# Fitting a helical minibinder to MoaD

The clostridial molybdenum cofactor biosynthesis protein MoaD poses a problem of mixed chemistry. Nonpolar side chains on its strands lie beside charged residues and a glycine-rich tail, so a binder must cover a greasy surface while accommodating the polar groups around it.

Target sequence: MAKIFLRFVGGSSARFRLTPAELEIETQTTVGELLKFLKGDEGYCPGELLSMVVIVNGRSIHTLEGYQTQLRDGDTVAILPFLAGG

Starting binder, 92 residues: MSLEEELKKAAKKYFKEIEKEDPELAKNLEKILKETAKAYKDYLFGDEDVTEDEKKAFILSLLASNGADKVLNSKELEEMAKEIFKVLKKLQ

Folding the sequences together gives this model.
């Protein structure tokens, strides 16, 4: 198990069913798996998930492995919306 | 100088590189950055909870999500985002 710290910035918490400040996850959990867990949603959710910014330890996941980025113990994950229109 | 001109000047090298490969992509990115600067100024630079590293990562994510990663590698994206960040910070 690994412990990660979550930050929901700019009202991004409204887009998730679960918004804990800390979370214990299985080792090797990816950003994509984390987001799916926090969403808790099996239906389509067009556009909303794709309009969020995910930052791991101050770096955009676009500079890492995207949604396949593996989370480690002590990681900080910040989630921000692209705001309307982005 | 207008916001569009300041953004283009600050990241001129990278906008030129994108324009060579995809002129429409370069135009779209300029538009998105201008609109983002107007809409997000208080959000990004008025909220004390958003760190400077997070602001740069946000700008990078915006560029990549709108296709800049099709032309620029990660190092180039980070530098472009840094230059754009400097312009936006100055406008506070």
């Amino acid at each position: 198990m690994a412990k990660i710290f979550l930050r929901f910035v700019g009202g991004s918490s409204a887009r998730f069913r679960l918004t804990p400040a800390e979370l214990e996850i299985e080792t090797q959990t990816t950003v994509g798996e984390l987001l799916k867990f926090l969403k808790g949603d099996e239906g389509y959710c067009p556009g909303e998930l794709l309009s969020m910014v995910v930052i791991v330890n101050g770096r955009s996941i676009h500079t890492l492995e995207g949604y396949q980025t593996q989370l480690r113990d002590g990681d900080t994950v910040a989630i921000l919306p692209f705001l309307a229109g982005g | 100088m207008s916001l569009e001109e300041e953004l283009k000047k600050a990241a001129k090298k990278y906008f030129k590189e994108i324009e060579k490969e995809d002129p429409e992509l370069a135009k779209n990115l300029e538009k998105i950055l201008k609109e983002t600067a107007k809409a997000y100024k208080d959000y990004l630079f008025g909220d004390e909870d958003v760190t400077e590293d997070e602001k740069k990562a946000f700008i990078l994510s915006l560029l990549a999500s709108n296709g800049a990663d099709k032309v620029l590698n990660s190092k180039e994206l980070e530098e472009m985002a840094k230059e754009i960040f400097k312009v936006l910070k100055k406008l506070q």

All structures and outcomes here were computed, and none was tested by experiment.

In the starting model, binder helix 3 lay across target V53, I55 and F82, while helix 2 met target L83. Binder E54 and E78 formed salt bridges with target R7 and R59, respectively. Every swap below was made in the binder, and each variant was built from and compared with the current lead.

## Helix 3 and its neighbors

The first variant was V50I/S65M. Loop residue V50 had grazed target V9 and L80, while S65 had hydrogen-bonded to target H62 and touched F82. The modelled interface improved, and both swaps were kept. I50 rested more fully against target V9 and L80, and M65 lay against H62. Added nonpolar contact probably outweighed the lost hydrogen bond, though neither swap was tested alone.

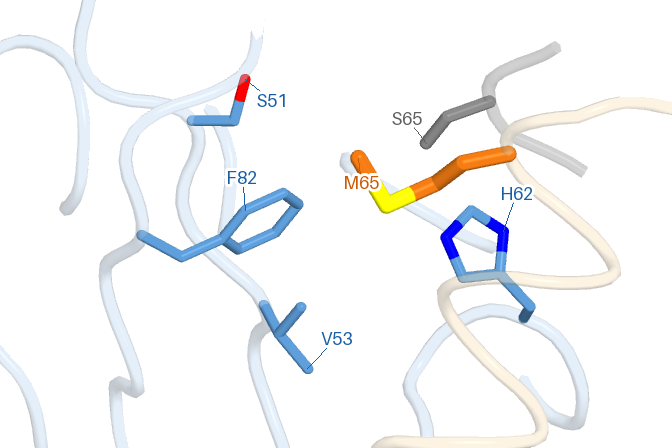
S65M near target H62 and F82, with the old side chain gray, the new one orange and target residues blue. Only one of the repeated predictions is pictured each time, with dashes for its possible hydrogen bonds; a bond that most other predictions lack is treated as absent in the text.

A57L/A64L enlarged two helix 3 alanines, the first facing target I55, R59 and S60, the second target H62. The calculation strongly disfavored the pair and found no reliable binding arrangement. One or both leucines may have crowded a closely fitting surface.

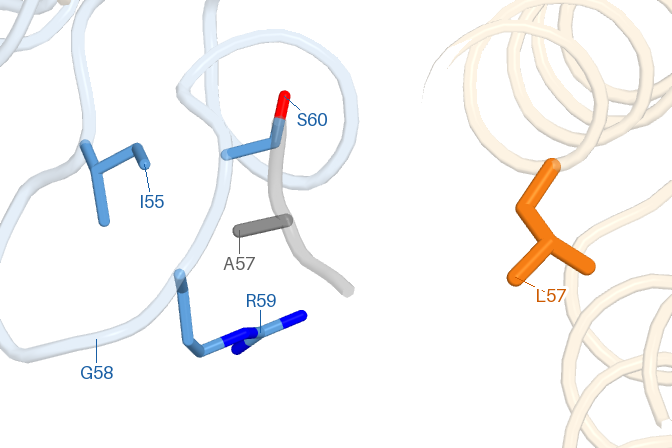
A57L overlaid on the lead's pose, near target I55, R59 and S60.

In F58I/S61A, the swaps removed a ring touching target V53, L80 and F82, and a serine touching V53 and hydrogen-bonding to target S60. Predicted affinity decreased sharply. I58 reached only target L80, and A61 kept V53 but lost the hydrogen bond. Reduced coverage and the missing bond could both have contributed.

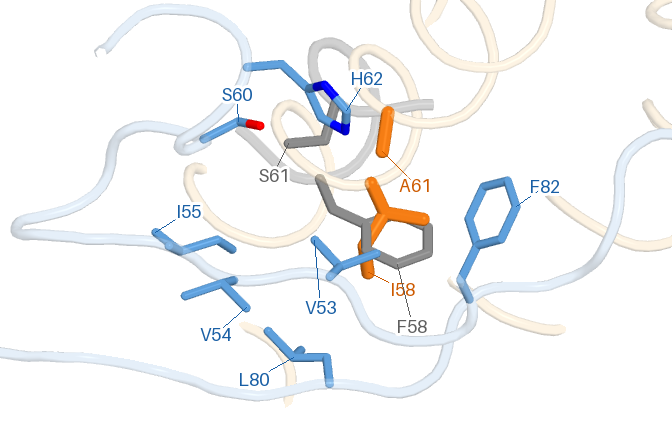
F58I/S61A among target V53, S60, L80 and F82.

F58D/L60Y replaced the same ring along with L60, which had leaned on target T63. The modelled interface deteriorated badly, leaving no dependable placement of the binder. Burying aspartate against nonpolar residues would be costly, although the tyrosine may have shared the blame.

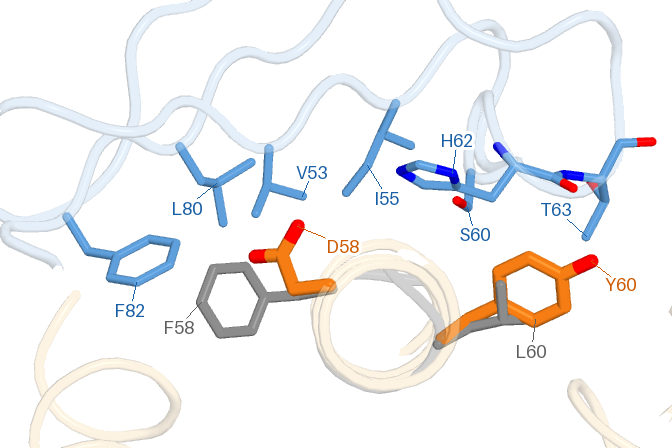
F58D/L60Y overlaid on the lead's pose, near target V53, T63, L80 and F82.

## Along the target's tail and glycine loop

Y43W/L60Q altered the target T63 contact again, together with helix 2 residue Y43, which had touched target G10 and L80 and hydrogen-bonded to the backbone of V9 and P81. This variant was heavily disfavored, and its binding geometry was uncertain. Tryptophan's bulk or the loss of leucine's nonpolar contact might have been responsible.

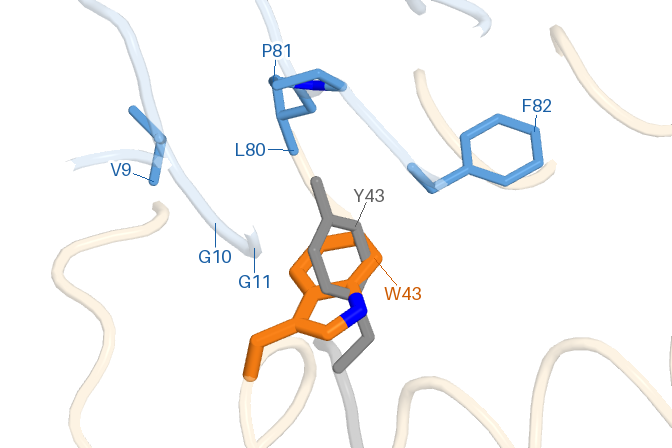
Y43W overlaid on the lead's pose, beside target V9, G10, L80 and P81.

T36R/F58Y changed a helix 2 threonine with no consistent target contact and the ring over target V53, L80 and F82. Predicted affinity increased, making this the current lead. R36 reached target G85. Y58 retained V53 and L80 and hydrogen-bonded to the backbone of target P81 and L83. A ring tipped with a hydroxyl plausibly suited a nonpolar patch edged by backbone, but the credit belonged to the pair.

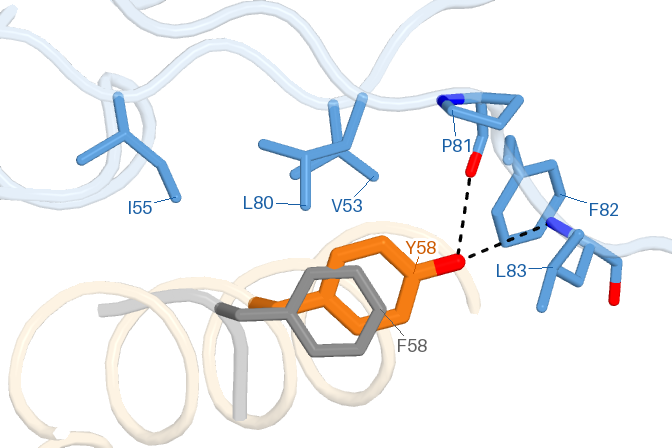
F58Y beside target V53, L80, P81 and L83.

Y43E replaced a ring that now rested on target G10, P81 and L83. The modelled interface deteriorated. Glutamate touched only target G11, and binder Y40's packing and Y58's hydrogen bond with target L83 disappeared. The ring had apparently helped hold neighboring contacts in place.

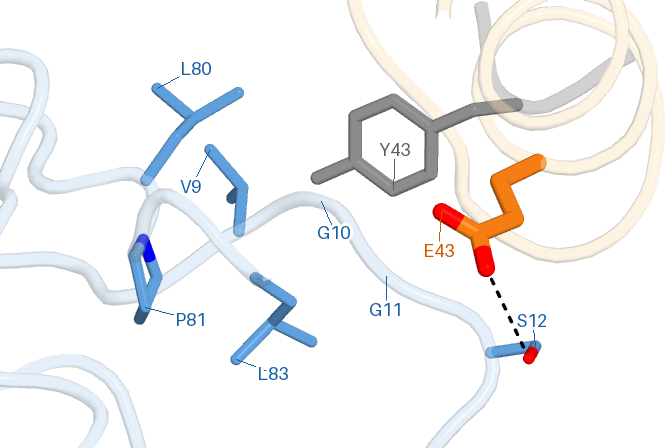
Y43E near target G10, G11, P81 and L83.

Y43E/Y58W combined that swap with replacement of the tyrosine bonded to target P81 and L83. Predicted affinity fell steeply. E43 scarcely reached the target, and binder R36 lost target G85. W58 kept target V53, L80 and the P81 bond, but not the L83 bond. The drop exceeded that of Y43E alone, suggesting that the larger ring fitted less well.

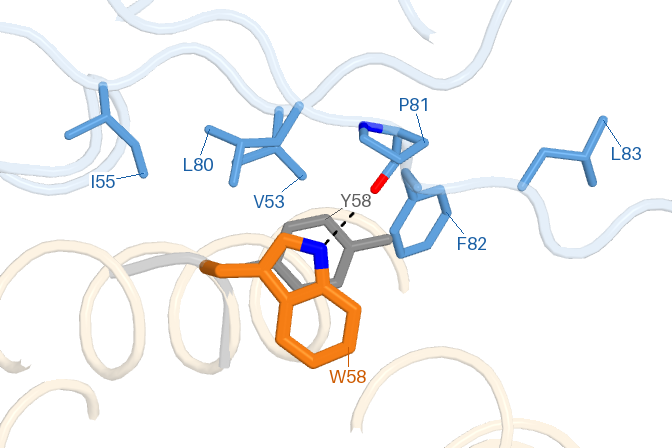
Y58W beside target V53, L80, P81 and L83.

## The flanks of the nonpolar patch

E54L/N66G changed the glutamate that paired with target R7 and touched I55, plus an asparagine that brushed target F82. The calculation disfavored it. L54 kept target I55 without the salt bridge, G66 made no lasting contact, and binder R36 and Y40 lost interactions with the target's tail. Losing the charge pair was a likely cost, though glycine can also weaken a helix.

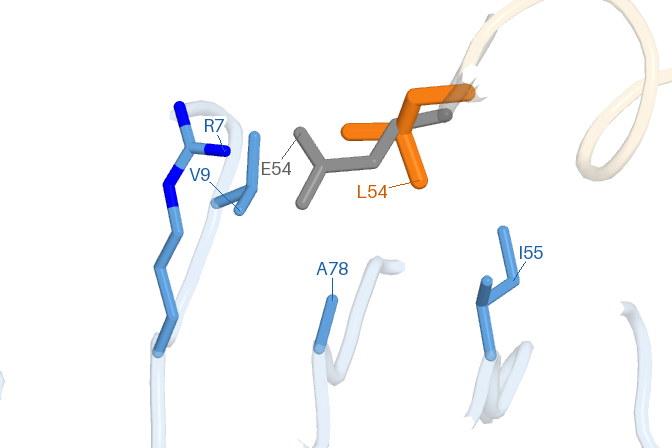
E54L near target R7 and I55.

M65R put a charge where methionine had lain against target H62 and F82. Predicted affinity was essentially unchanged, so methionine stayed. Arginine preserved both contacts and hydrogen-bonded to the target M52 backbone, while binder D49 gained a salt bridge with target R7. Its long stem presumably stood in for methionine, but the added polar contacts brought no net gain.

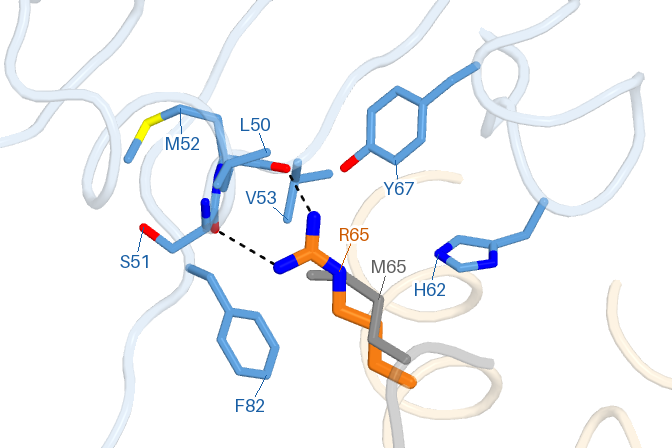
M65R beside target M52, H62 and F82.

## Across helices 2 and 3

Y43F removed only the hydroxyl from the ring against target G10, P81 and L83. The calculation favored this swap, and it joined the current lead. F43 held those contacts and added target L80. The hydroxyl had shown no hydrogen bond to the target in the preceding lead, so removing it may have let the ring settle closer at little cost.

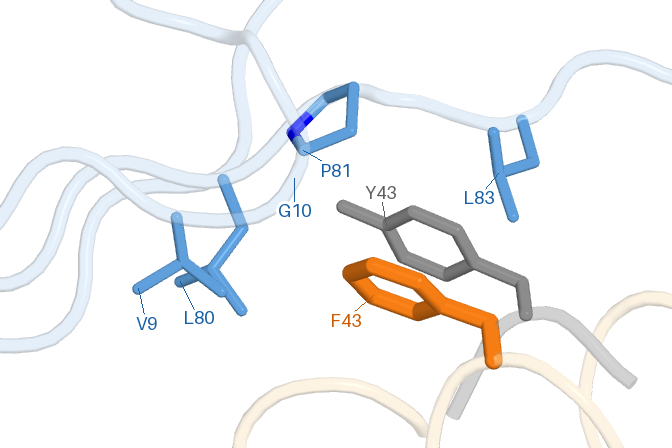
Y43F among target G10, L80, P81 and L83.

S61Y/M65V replaced the serine bonded to target S60 and the methionine then touching target L50, H62 and F82. The modelled interface deteriorated markedly. Y61 spread over target V53, H62 and F82 without the hydrogen bond, V65 reached only F82, and binder F43 lost target G10. The new ring evidently failed to compensate for these losses.

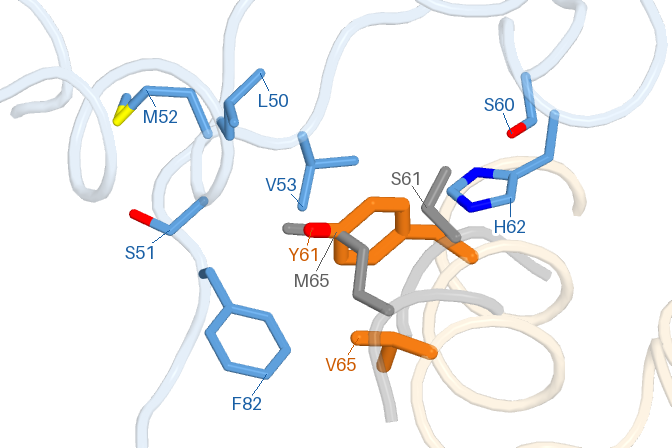
S61Y/M65V near target L50, V53, S60, H62 and F82.

D53L changed a helix 3 aspartate that only skimmed target G58. The calculation was indifferent, and the swap was dropped. Leucine made fuller contact with that glycine, which probably offered too little surface to matter.

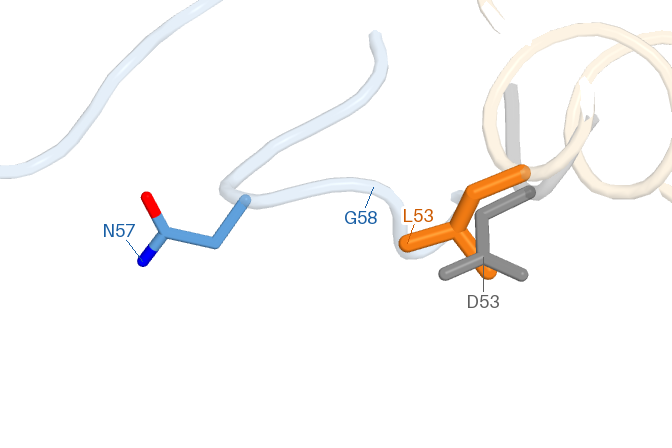
D53L beside target N57 and G58.

E35N/F43K altered a helix 2 glutamate with no regular target partner and the ring against target G10, L80, P81 and L83. A large decrease in predicted affinity followed. N35 just reached target G86. K43 hydrogen-bonded to the target G10 backbone and kept L83, but lost L80 and P81. A charged, flexible chain seemed a poor substitute for the ring.

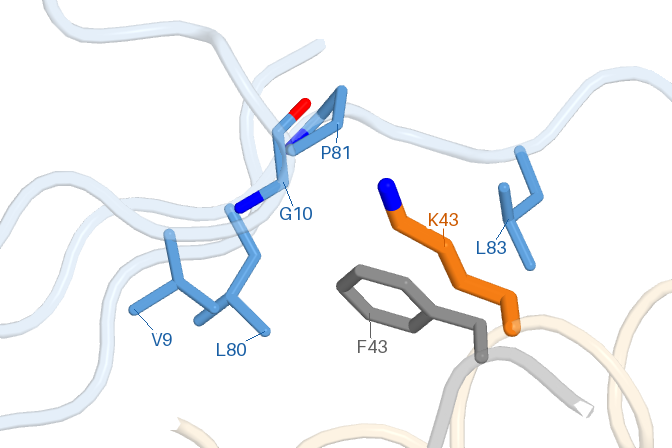
F43K near target G10, L80, P81 and L83.

F43L/S61D changed that ring again, along with the serine against target V53 and S60. It was strongly disfavored by the calculation. L43 retained only target P81 and L83. D61 still bonded to target S60, but binder E78 lost its salt bridge with target R59. Both the smaller side chain at 43 and a charge beside target V53 may have hurt.

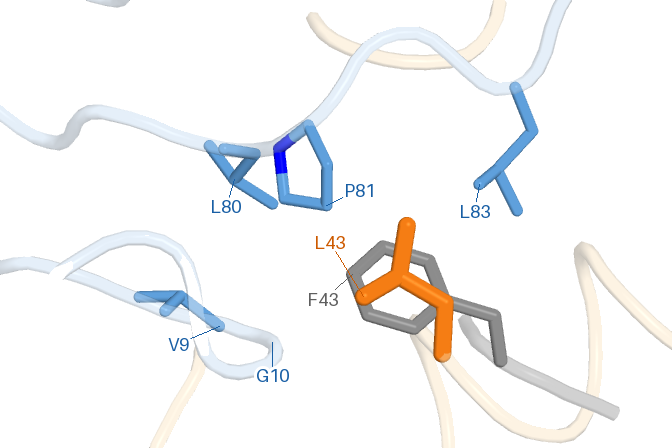
F43L near target G10, L80, P81 and L83.

A57H enlarged the alanine facing target I55, R59 and S60. The modelled interface held about level, and the lead was retained. Histidine gave up target I55 but hydrogen-bonded to the S60 backbone, perhaps an even trade. Size alone at 57 was therefore unlikely to explain the A57L/A64L result.

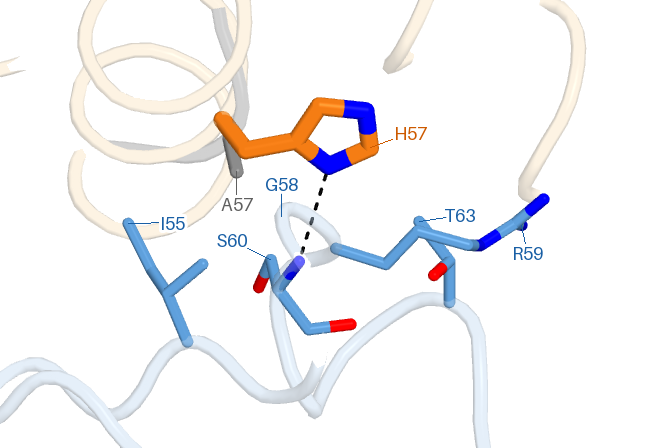
A57H beside target I55, R59 and S60.

E54A/M65F replaced the partner of target R7 and the methionine spanning target L50, H62 and F82. Predicted affinity decreased. A54 lost the salt bridge and hardly touched target I55, while F65 kept only F82. As with E54L/N66G, the missing charge pair was a plausible but unisolated cause.

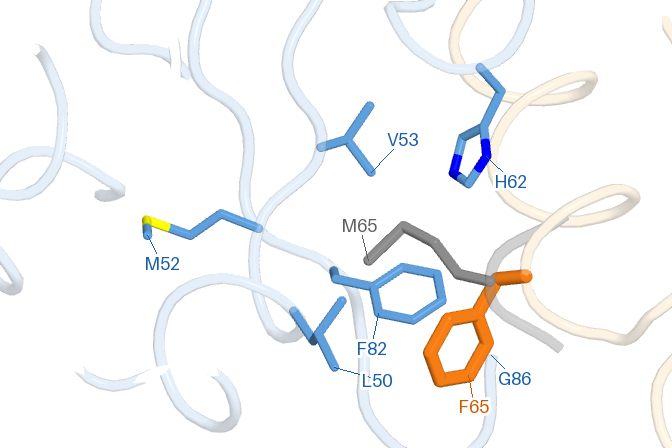
M65F near target L50, H62 and F82.

## What the site asks of a binder

The best design carried T36R/Y43F/V50I/F58Y/S65M. Its interface was predicted with confidence and was greatly favored over the starting one.

Final binder: MSLEEELKKAAKKYFKEIEKEDPELAKNLEKILKERAKAYKDFLFGDEDITEDEKKAYILSLLAMNGADKVLNSKELEEMAKEIFKVLKKLQ

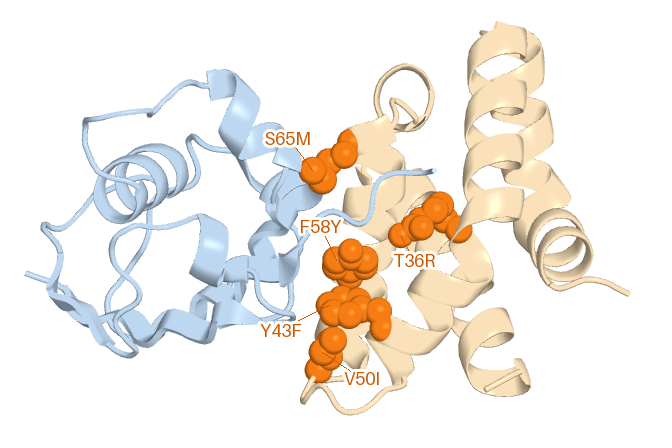
The final complex, with the target pale blue, the binder pale orange and changed side chains as orange spheres.

The predictions favored two aromatic anchors around target L80 and P81: phenylalanine at binder position 43, and tyrosine at 58, whose hydroxyl could reach the backbone of the target's tail. Binder Y40 and R36 extended contact along that tail, and I50 covered target V9, although R36, I50 and Y58 each arrived in a double swap.

Along helix 3, the calculations favored keeping serine at 61 for target S60 and a long, flexible methionine or arginine at 65 for target H62 and F82. They also supported glutamate at 54 opposite target R7, while the lead's E78 paired with target R59. Positions 53 and 57 tolerated leucine and histidine, respectively, without gain.

Variants with charged, nonaromatic or oversized residues at either anchor were disfavored, as were those replacing E54, L60, S61 or A64. Most of that evidence came from paired swaps, so it warns against the combinations more firmly than against any single residue.